The binder covers a patch of helix, strand and loop on a nuclear transport factor 2 family protein from Hyphomicrobiales. It is a nanobody, numbered sequentially along its chain, with binding loops CDR1, CDR2 and CDR3. All structures and binding changes here are computed predictions, not observations.

Target: MPSDPVWTLERSFWLEGASFYDAHLHAGAVMIFPHMGTLDRISIIESLAAASRWTEVEMEERHTAAADHTIVLTYLAVAHRDTDPPYRAFCSSTYVRTGDDWMMLAHQQTPQD

Starting binder: QVQLVESGGGLVQAGGSLRLSCAASESISSFLNIGWFRQAPGPEREFVATISMVNGNTYYRNSVKGRFTISRDNAKNTVYLQMNNMKPEDTAVYYCAASQRFEAYSVESYDYWGQGTQVTVSS

This is the structural model for those sequences.
Amino acid sequence: MPSDPVWTLERSFWLEGASFYDAHLHAGAVMIFPHMGTLDRISIIESLAAASRWTEVEMEERHTAAADHTIVLTYLAVAHRDTDPPYRAFCSSTYVRTGDDWMMLAHQQTPQD
Amino acid sequence: QVQLVESGGGLVQAGGSLRLSCAASESISSFLNIGWFRQAPGPEREFVATISMVNGNTYYRNSVKGRFTISRDNAKNTVYLQMNNMKPEDTAVYYCAASQRFEAYSVESYDYWGQGTQVTVSS
Repeated sequence: MPSDPVWTLERSFWLEGASFYDAHLHAGAVMIFPHMGTLDRISIIESLAAASRWTEVEMEERHTAAADHTIVLTYLAVAHRDTDPPYRAFCSSTYVRTGDDWMMLAHQQTPQD
Repeated sequence: QVQLVESGGGLVQAGGSLRLSCAASESISSFLNIGWFRQAPGPEREFVATISMVNGNTYYRNSVKGRFTISRDNAKNTVYLQMNNMKPEDTAVYYCAASQRFEAYSVESYDYWGQGTQVTVSS
């Protein structure tokens, strides 16, 4: 995909840590991860202190849906770390416009297996 | 260097119970997920149960739901697996594993592993 601002943010949510999340998660953000259920913004950012991030991610089968101040991304994530087989998941992310910025409001992963 | 040490394995008759412990060398809050895997004769370790260190949510392999319970004691840096109504097919080496990933779905998501403890269920 060309350098769409929200797709650049989406990639960074896979690769970056707490400072990025703090700057780009909406105040009411929720994320759903396999076997963990729903995490709120505070839990997400606190957990990043212990988290290892992915070193690379491809986002395949990209789709974008838009309404007024909202963009929804869907894609197949293929996330890598150096020596392991990639993690593959169908994902959705919802961004809302907040001032001049896009902030992530929701994210969900469904492992392809 | 993180160390995970399993204990509590042994021989049990079918229908019996065992409790496994996984002691961590540092705070279990240093991880996002801790789980139990098992390996019967054969090449693959299979998922048994996981507990989130973030919110306490648990997830179980279907064949152990209702029989096994995973729990934690943060003060003792220990995760437990209570195994009730055990069956011969539960016979395996049981491994404790820990992950620093939100996406702790499969064996490949777990970075730290214990040495394993043998559980044998006699018929």

Each variant is compared with the parent sequence, the best design so far. Replaced residues belong to the binder, and the residues they touch belong to the target.

## Position 31

Problem: CDR1's Phe31 grazes target Ala50. Is Phe31Tyr predicted to outperform the parent sequence?

Solution: No, performance is on par, and the parent stays. Tyrosine also just grazes Ala50, so its hydroxyl probably adds little.

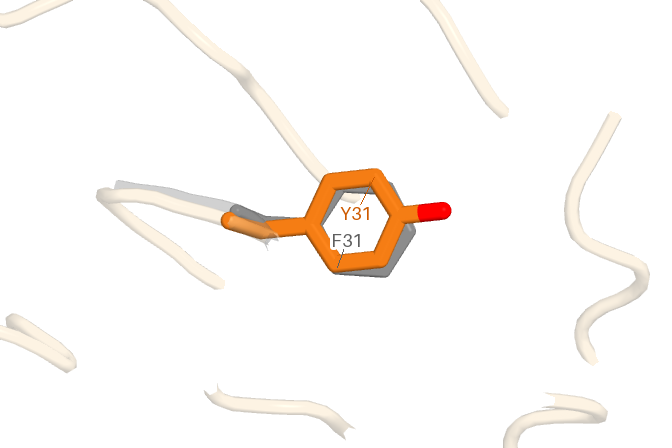
Phe31Tyr, with no target residue near enough to draw; close-ups show old side chains gray, new ones orange and target residues blue. Dashes in these pictures mark polar contacts in a single prediction; the description keeps to bonds found in a majority of the models.

## Positions 50 and 102

Problem: CDR2's Thr50 skims target His35, while CDR3's Phe102 nestles against Phe33, Met36, Leu39, Ser47 and Leu48. Does Thr50Leu+Phe102Leu weaken the predicted interaction?

Solution: Yes, greatly. No reliable binding arrangement emerges, so contacts cannot show which replacement is responsible.

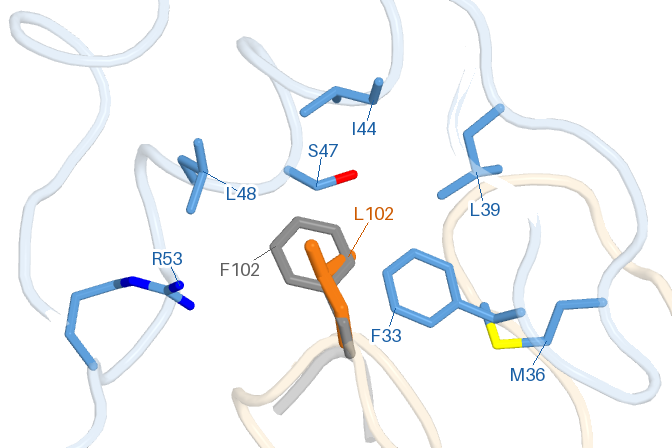
Phe102Leu with target Phe33, Met36, Leu39 and Leu48.

## Positions 32 and 59

Problem: CDR1's Leu32 meets target Ser47 and Ala51, and CDR2's Tyr59 meets His35. Is Leu32Ser+Tyr59Met a poorer predicted binder?

Solution: Yes, far poorer, with its placement uncertain. Losing either leucine's nonpolar bulk or tyrosine's ring could be costly.

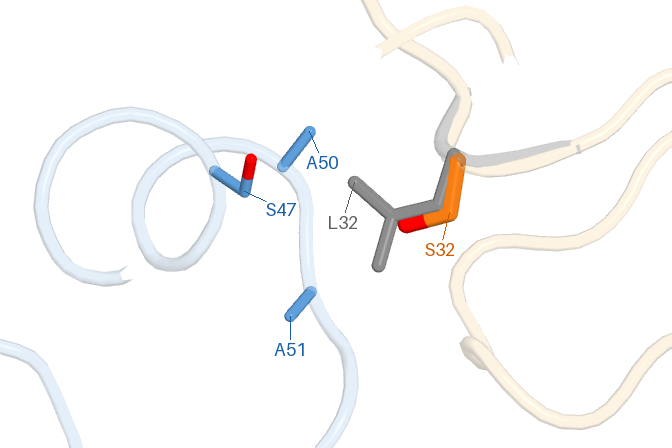
Leu32Ser overlaid on the earlier pose, with target Ser47, Ala50 and Ala51.

## Positions 100 and 108

Problem: In CDR3, Gln100 hydrogen-bonds to target Ser52, and Glu108 touches Pro85. Is Gln100Asn+Glu108Arg expected to outperform the parent?

Solution: No, it is on par and is not kept. Asn100 retains only the backbone bond to Ser52 but adds contact with Ala50. Arg108 still touches Pro85, suggesting that charge matters little there.

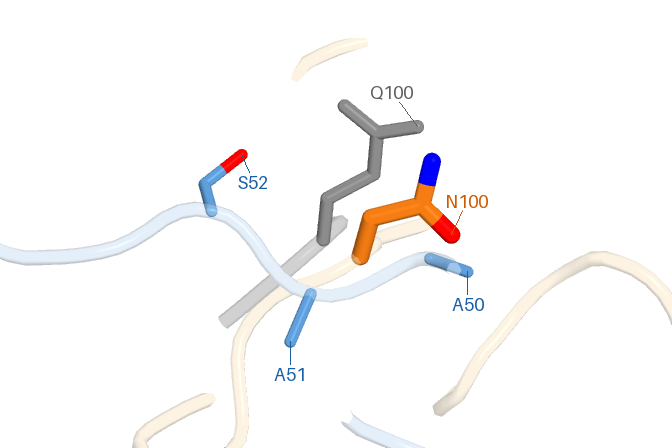
Gln100Asn with target Ala50, Ala51 and Ser52.

## Positions 102 and 105

Problem: Phe102 occupies the hydrophobic patch around target Phe33, and CDR3's Tyr105 touches His35 and Pro111. Does Phe102Leu+Tyr105Thr weaken predicted binding?

Solution: No, it is essentially unaffected, and the parent stays. Leu102 keeps Phe33 and Met36, while Thr105 keeps its neighbours and adds Pro34. This tolerance points toward Thr50Leu in the earlier loss, without proving it.

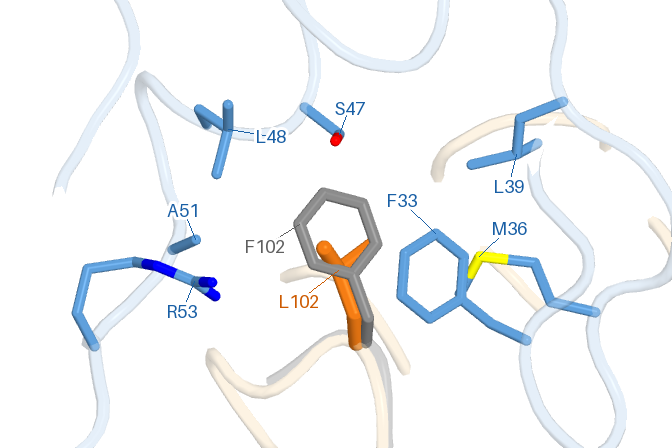
Phe102Leu with target Phe33, Met36 and Leu39.

## Positions 32 and 54

Problem: Leu32 lies against target Ser47 and Ala51, and CDR2's Val54 against Met36 and Leu39. Is Leu32Ser+Val54Pro a poorer modelled binder?

Solution: Yes, much poorer, without a dependable docking position. Both variants carrying Ser32 fare badly, though proline could also distort CDR2.

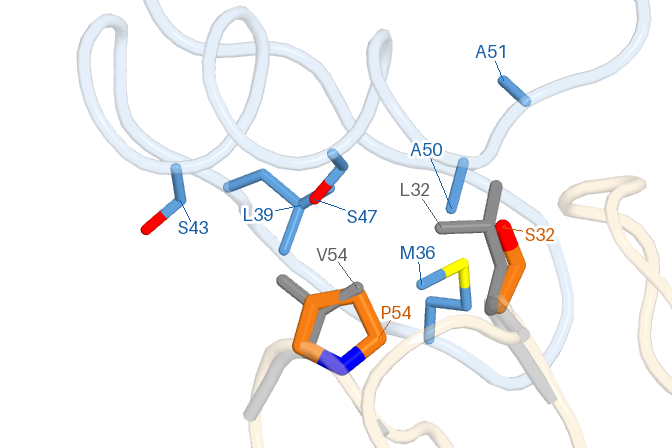
Leu32Ser+Val54Pro overlaid on the earlier pose, with target Met36, Leu39, Ser47 and Ala51.

## Positions 105 and 111

Problem: Tyr105 touches target His35 and Pro111, while CDR3's Asp111 forms a salt bridge with Arg81, near Asp84. Is Tyr105His+Asp111Trp predicted to outperform the parent?

Solution: No, it underperforms badly, and no trustworthy complex results. Tryptophan cannot form that salt bridge, a plausible but unisolated cause.

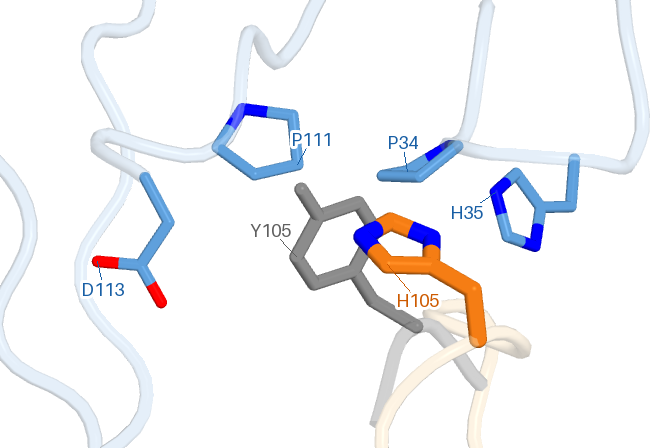
Tyr105His overlaid on the earlier pose, with target Pro34, His35 and Pro111.

## Positions 33 and 105

Problem: CDR1's Asn33 touches target Met36, and Tyr105 touches His35 and Pro111. Does Asn33Trp+Tyr105Phe weaken the computed interaction?

Solution: Yes, severely, leaving the pose unresolved. Phe105 lacks only a hydroxyl, so crowding by Trp33 seems the likelier cause.

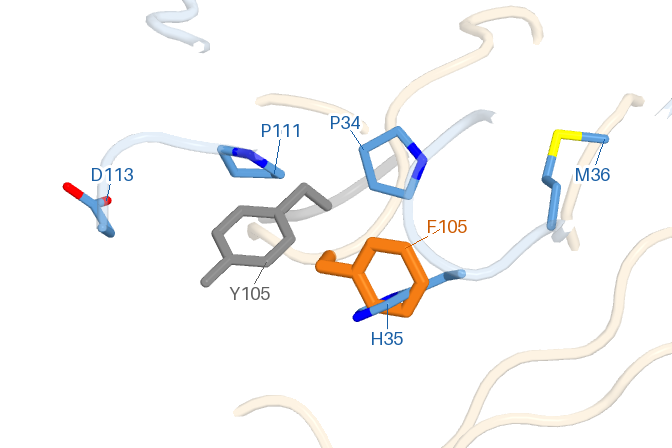
Tyr105Phe overlaid on the earlier pose, with target Pro34, His35 and Pro111.

## Positions 52 and 102

Problem: CDR2's Ser52 touches target Met36, as does Phe102 in its hydrophobic patch. Is Ser52Phe+Phe102Ile a poorer predicted binder?

Solution: Yes, poorer. Phe52 reaches His35 and Met36, but Ile102 retains only Phe33 and Leu48, and binder Tyr105 loses Pro111. Added bulk at 52 or poorer filling at 102 may be responsible.

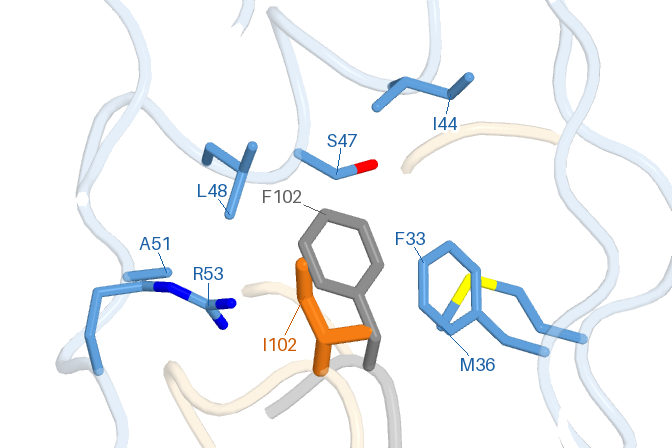
Phe102Ile with target Phe33, Met36 and Leu48.

## Positions 33, 59, 101 and 105

Problem: Asn33 touches target Met36, Tyr59 touches His35, and Tyr105 touches His35 and Pro111. CDR3's Arg101 lies against Trp54 and the like-charged Arg81. Is Asn33Tyr+Tyr59Lys+Arg101Glu+Tyr105Phe expected to outperform the parent?

Solution: No, it falls far behind, with no credible pose. Any benefit from reversing the charge at 101 is hidden, perhaps by another large ring at 33.

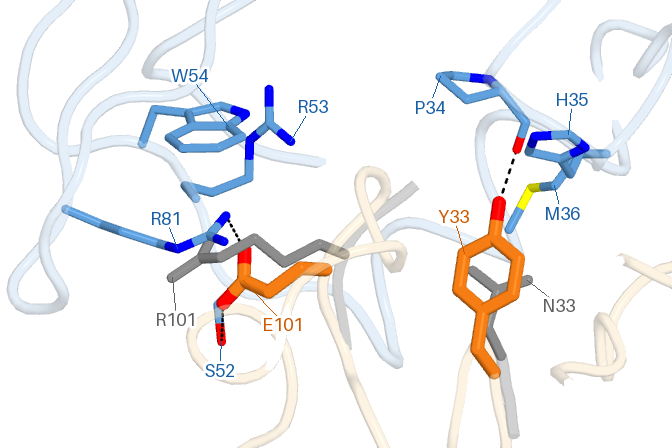
Arg101Glu+Asn33Tyr with target His35, Met36, Trp54 and Arg81.

## Positions 52 and 57

Problem: In CDR2, Ser52 touches target Met36, and Asn57 hydrogen-bonds to that residue's backbone. Does Ser52Ala+Asn57Arg weaken the predicted interaction?

Solution: No, it tightens, and this variant becomes the parent. Ala52 keeps Met36, while Arg57 trades the bond for packing against Met36 and Gly37. Binder Val54 shifts from Met36 to Ser43. Better nonpolar contact may explain the gain, though neither replacement is tested alone.

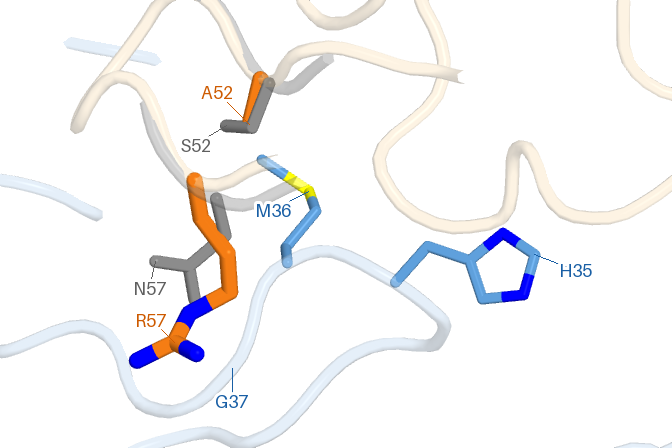
Ser52Ala+Asn57Arg with target His35, Met36 and Gly37.

## Positions 54 and 59

Problem: Val54 now meets target Leu39 and Ser43, and Tyr59 meets His35. Is Val54Leu+Tyr59Arg a poorer modelled binder?

Solution: Yes, far poorer, and it cannot be placed reliably. Every variant replacing Tyr59 fares badly, hinting that its ring matters, but each has other replacements too.

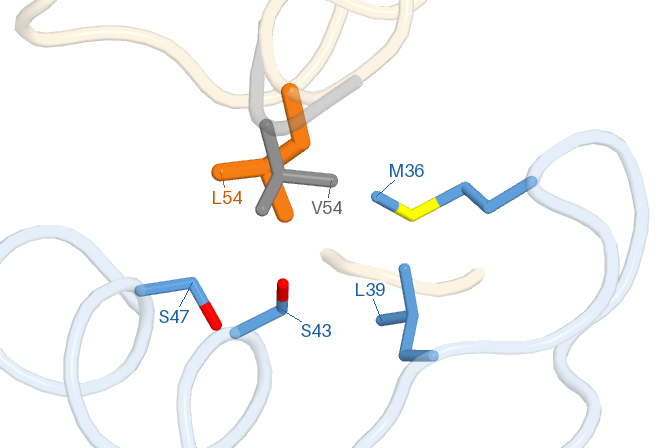
Val54Leu with target Met36, Leu39, Ser43 and Ser47.

## Position 30

Problem: CDR1's Ser30 only brushes target Ala50. Is Ser30Trp predicted to outperform the parent?

Solution: No, it underperforms greatly. Trp30 finds no consistent partner, and binder Arg101 loses target Trp54. These contacts hardly explain so large a drop.

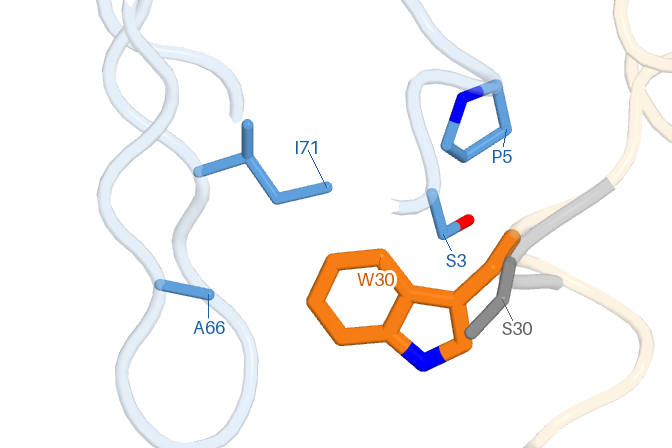
Ser30Trp, with the old binder overlaid on the new pose, and target Ser3, Pro5, Ala66 and Ile71.

## Position 101

Problem: Arg101 rests against target Trp54 and the positive Arg81. Does Arg101Phe weaken predicted binding?

Solution: No, binding tightens, and Phe101 is carried forward. The ring contacts target Ser52, Arg53, Trp54 and Arg81, and binder Glu108 gains a backbone hydrogen bond to Arg81. Phenylalanine probably relieves charge repulsion while offering a flat face to arginine and tryptophan.

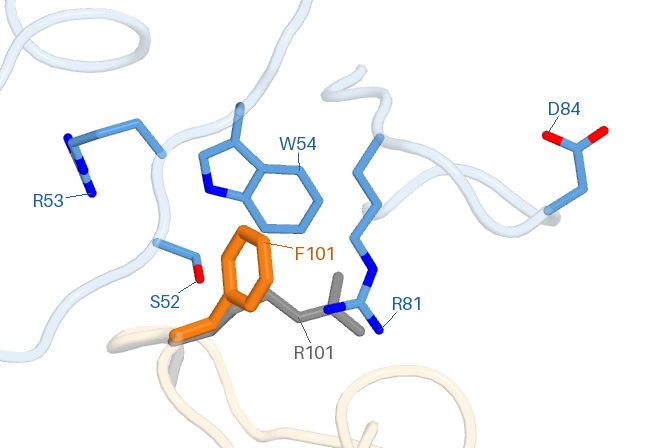
Arg101Phe with target Ser52, Arg53, Trp54 and Arg81.

## Position 105

Problem: Tyr105 now spans target Pro34, His35, Pro111 and Asp113. Is Tyr105Thr a poorer predicted binder?

Solution: No, an equivalent one, and the parent stays. Thr105 merely skims His35, so the ring's broad contact appears dispensable.

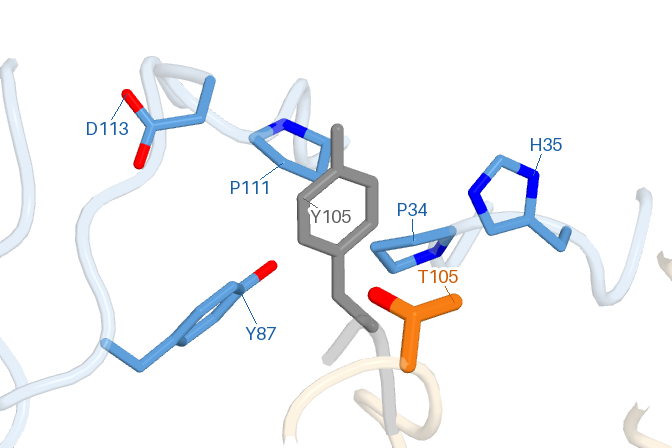
Tyr105Thr with target Pro34, His35, Pro111 and Asp113.

## Positions 33, 57, 108 and 109

Problem: Asn33 now grazes target Met36, and Arg57 covers Met36 and Gly37. In CDR3, Glu108 meets Arg81 and Pro85, and Ser109 grazes Arg81. Is Asn33Leu+Arg57Tyr+Glu108Asp+Ser109Asp expected to outperform the parent?

Solution: Yes, and it becomes the new parent. Leu33 and Tyr57 both lie against His35 and Met36, with Tyr57 keeping Gly37. Asp108 preserves its contacts, and Asp109 skims Arg81 and Tyr87. Fuller nonpolar coverage may outweigh binder Glu103's lost bond to target Gln109, but no single replacement can be credited.

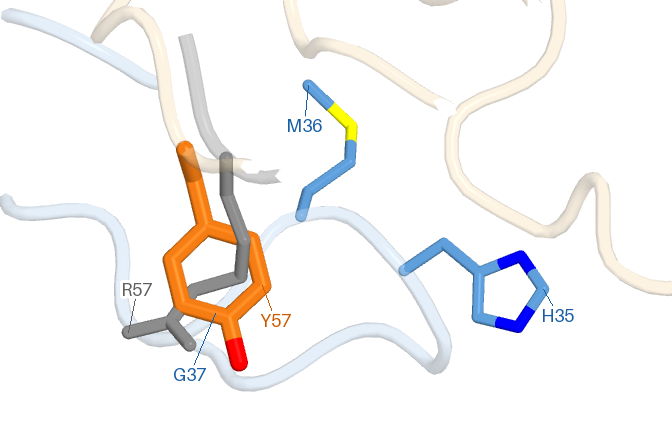
Arg57Tyr with target His35, Met36 and Gly37.

## Position 101 again

Problem: Phe101 contacts target Ser52, Arg53, Trp54 and Arg81. Does Phe101Gly weaken the computed interaction?

Solution: Yes. Glycine makes no lasting contact, and binder Asp108 loses Arg81 and Pro85. Glycine is also uncharged, so the ring's packing seems to matter beyond removing repulsion.

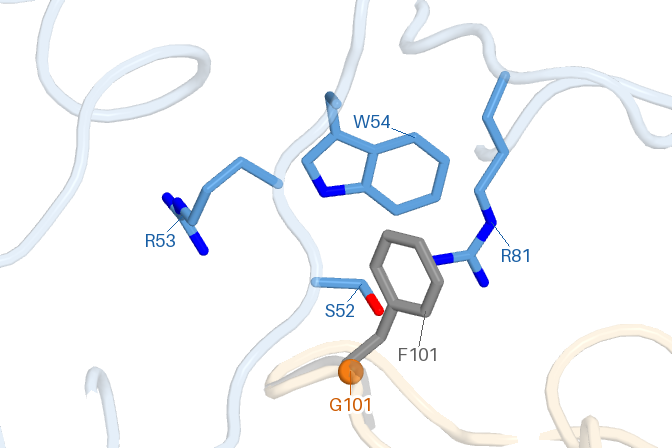
Phe101Gly with target Ser52, Arg53, Trp54 and Arg81.

## Position 32

Problem: Leu32 now fits among target Met36, Ser47, Ala50 and Ala51. Is Leu32Phe a poorer predicted binder?

Solution: Yes, far poorer. Phe32 keeps only Ser47 and Ala51, and binder Gln100 loses its bonds to target Ser52. The ring probably displaces CDR3, which binder Glu103's new salt bridge to Arg53 does not offset.

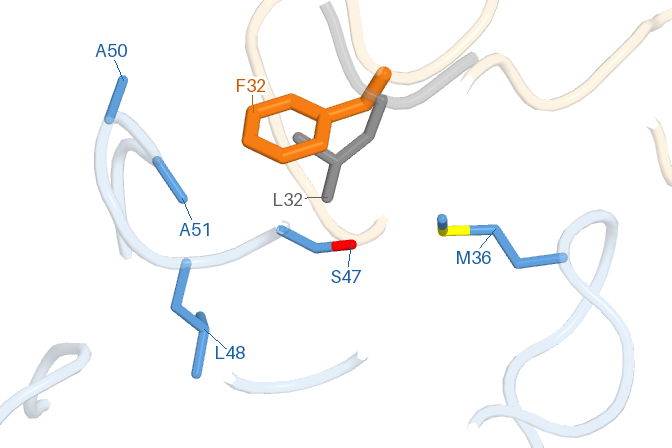
Leu32Phe with target Met36, Ser47, Ala50 and Ala51.

## Positions 102, 103, 105 and 109

Problem: Phe102 fills its patch, and neighbouring Glu103 hydrogen-bonds to target Trp54 amid Trp14, Phe33 and Tyr87. Tyr105 bonds to Asp113, and Asp109 skims Arg81. Is Phe102Ile+Glu103Asp+Tyr105Leu+Asp109Asn predicted to outperform the parent?

Solution: No, it underperforms greatly. Ile102 gains Tyr87 but loses Leu39, Ser47, Leu48 and Ala51. Asp103 keeps only Tyr87, Leu105 keeps only His35, and Asn109 still skims Arg81. Aspartate may be too short to reach Trp54, though its effect is not isolated.

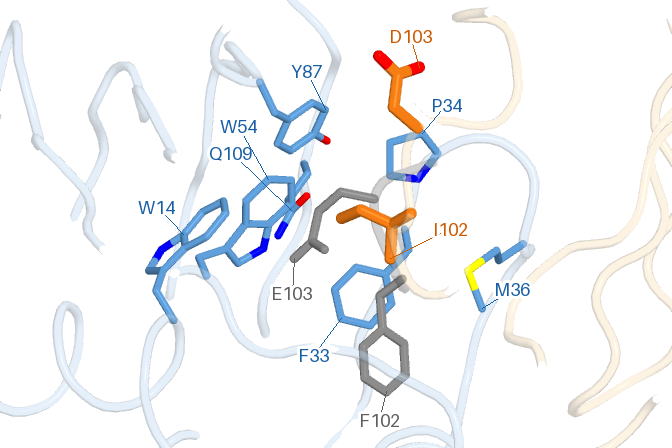
Phe102Ile+Glu103Asp with target Trp14, Phe33, Met36, Trp54 and Tyr87.

## The resulting design

The best design carries Asn33Leu+Ser52Ala+Asn57Tyr+Arg101Phe+Glu108Asp+Ser109Asp. It is predicted to bind far better than the starting nanobody, with a confidently modelled interface.

Final binder: QVQLVESGGGLVQAGGSLRLSCAASESISSFLLIGWFRQAPGPEREFVATIAMVNGYTYYRNSVKGRFTISRDNAKNTVYLQMNNMKPEDTAVYYCAASQFFEAYSVDDYDYWGQGTQVTVSS

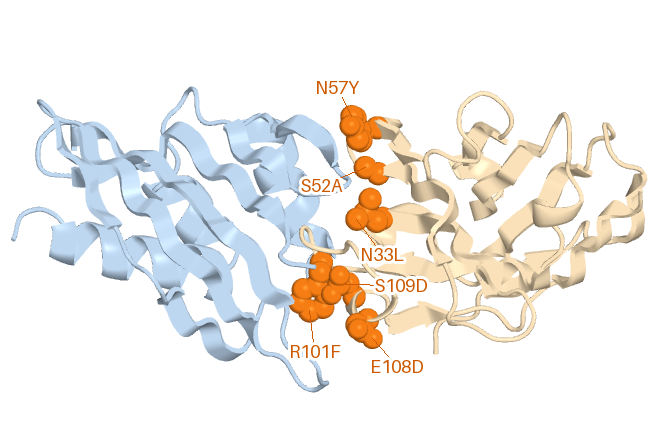
The final complex, with the target pale blue, the binder pale orange and changed side chains as orange spheres.

## What the target wants

The predictions favor a CDR3 with an aromatic ring at 101 between target Trp54 and Arg81, and phenylalanine, or possibly leucine, at 102 against Phe33 and Met36. The best design also retains polar links from binder Gln100 to target Ser52, Glu103 to Trp54, and Asp111 to Arg81, none tested alone. Position 105 tolerates threonine.

Around target His35 and Met36, the favored combination is binder Leu33, a small Ala52, and tyrosines at 57 and 59. Leucine at 32 suits the surface around target Ser47 and Ala51.

The predictions disfavor tryptophan at 30, phenylalanine at 32, and arginine or glycine at 101. Evidence from combined replacements also cautions against serine at 32, large rings at 33 or 52, isoleucine at 102, and replacing Thr50, Val54 or Tyr59.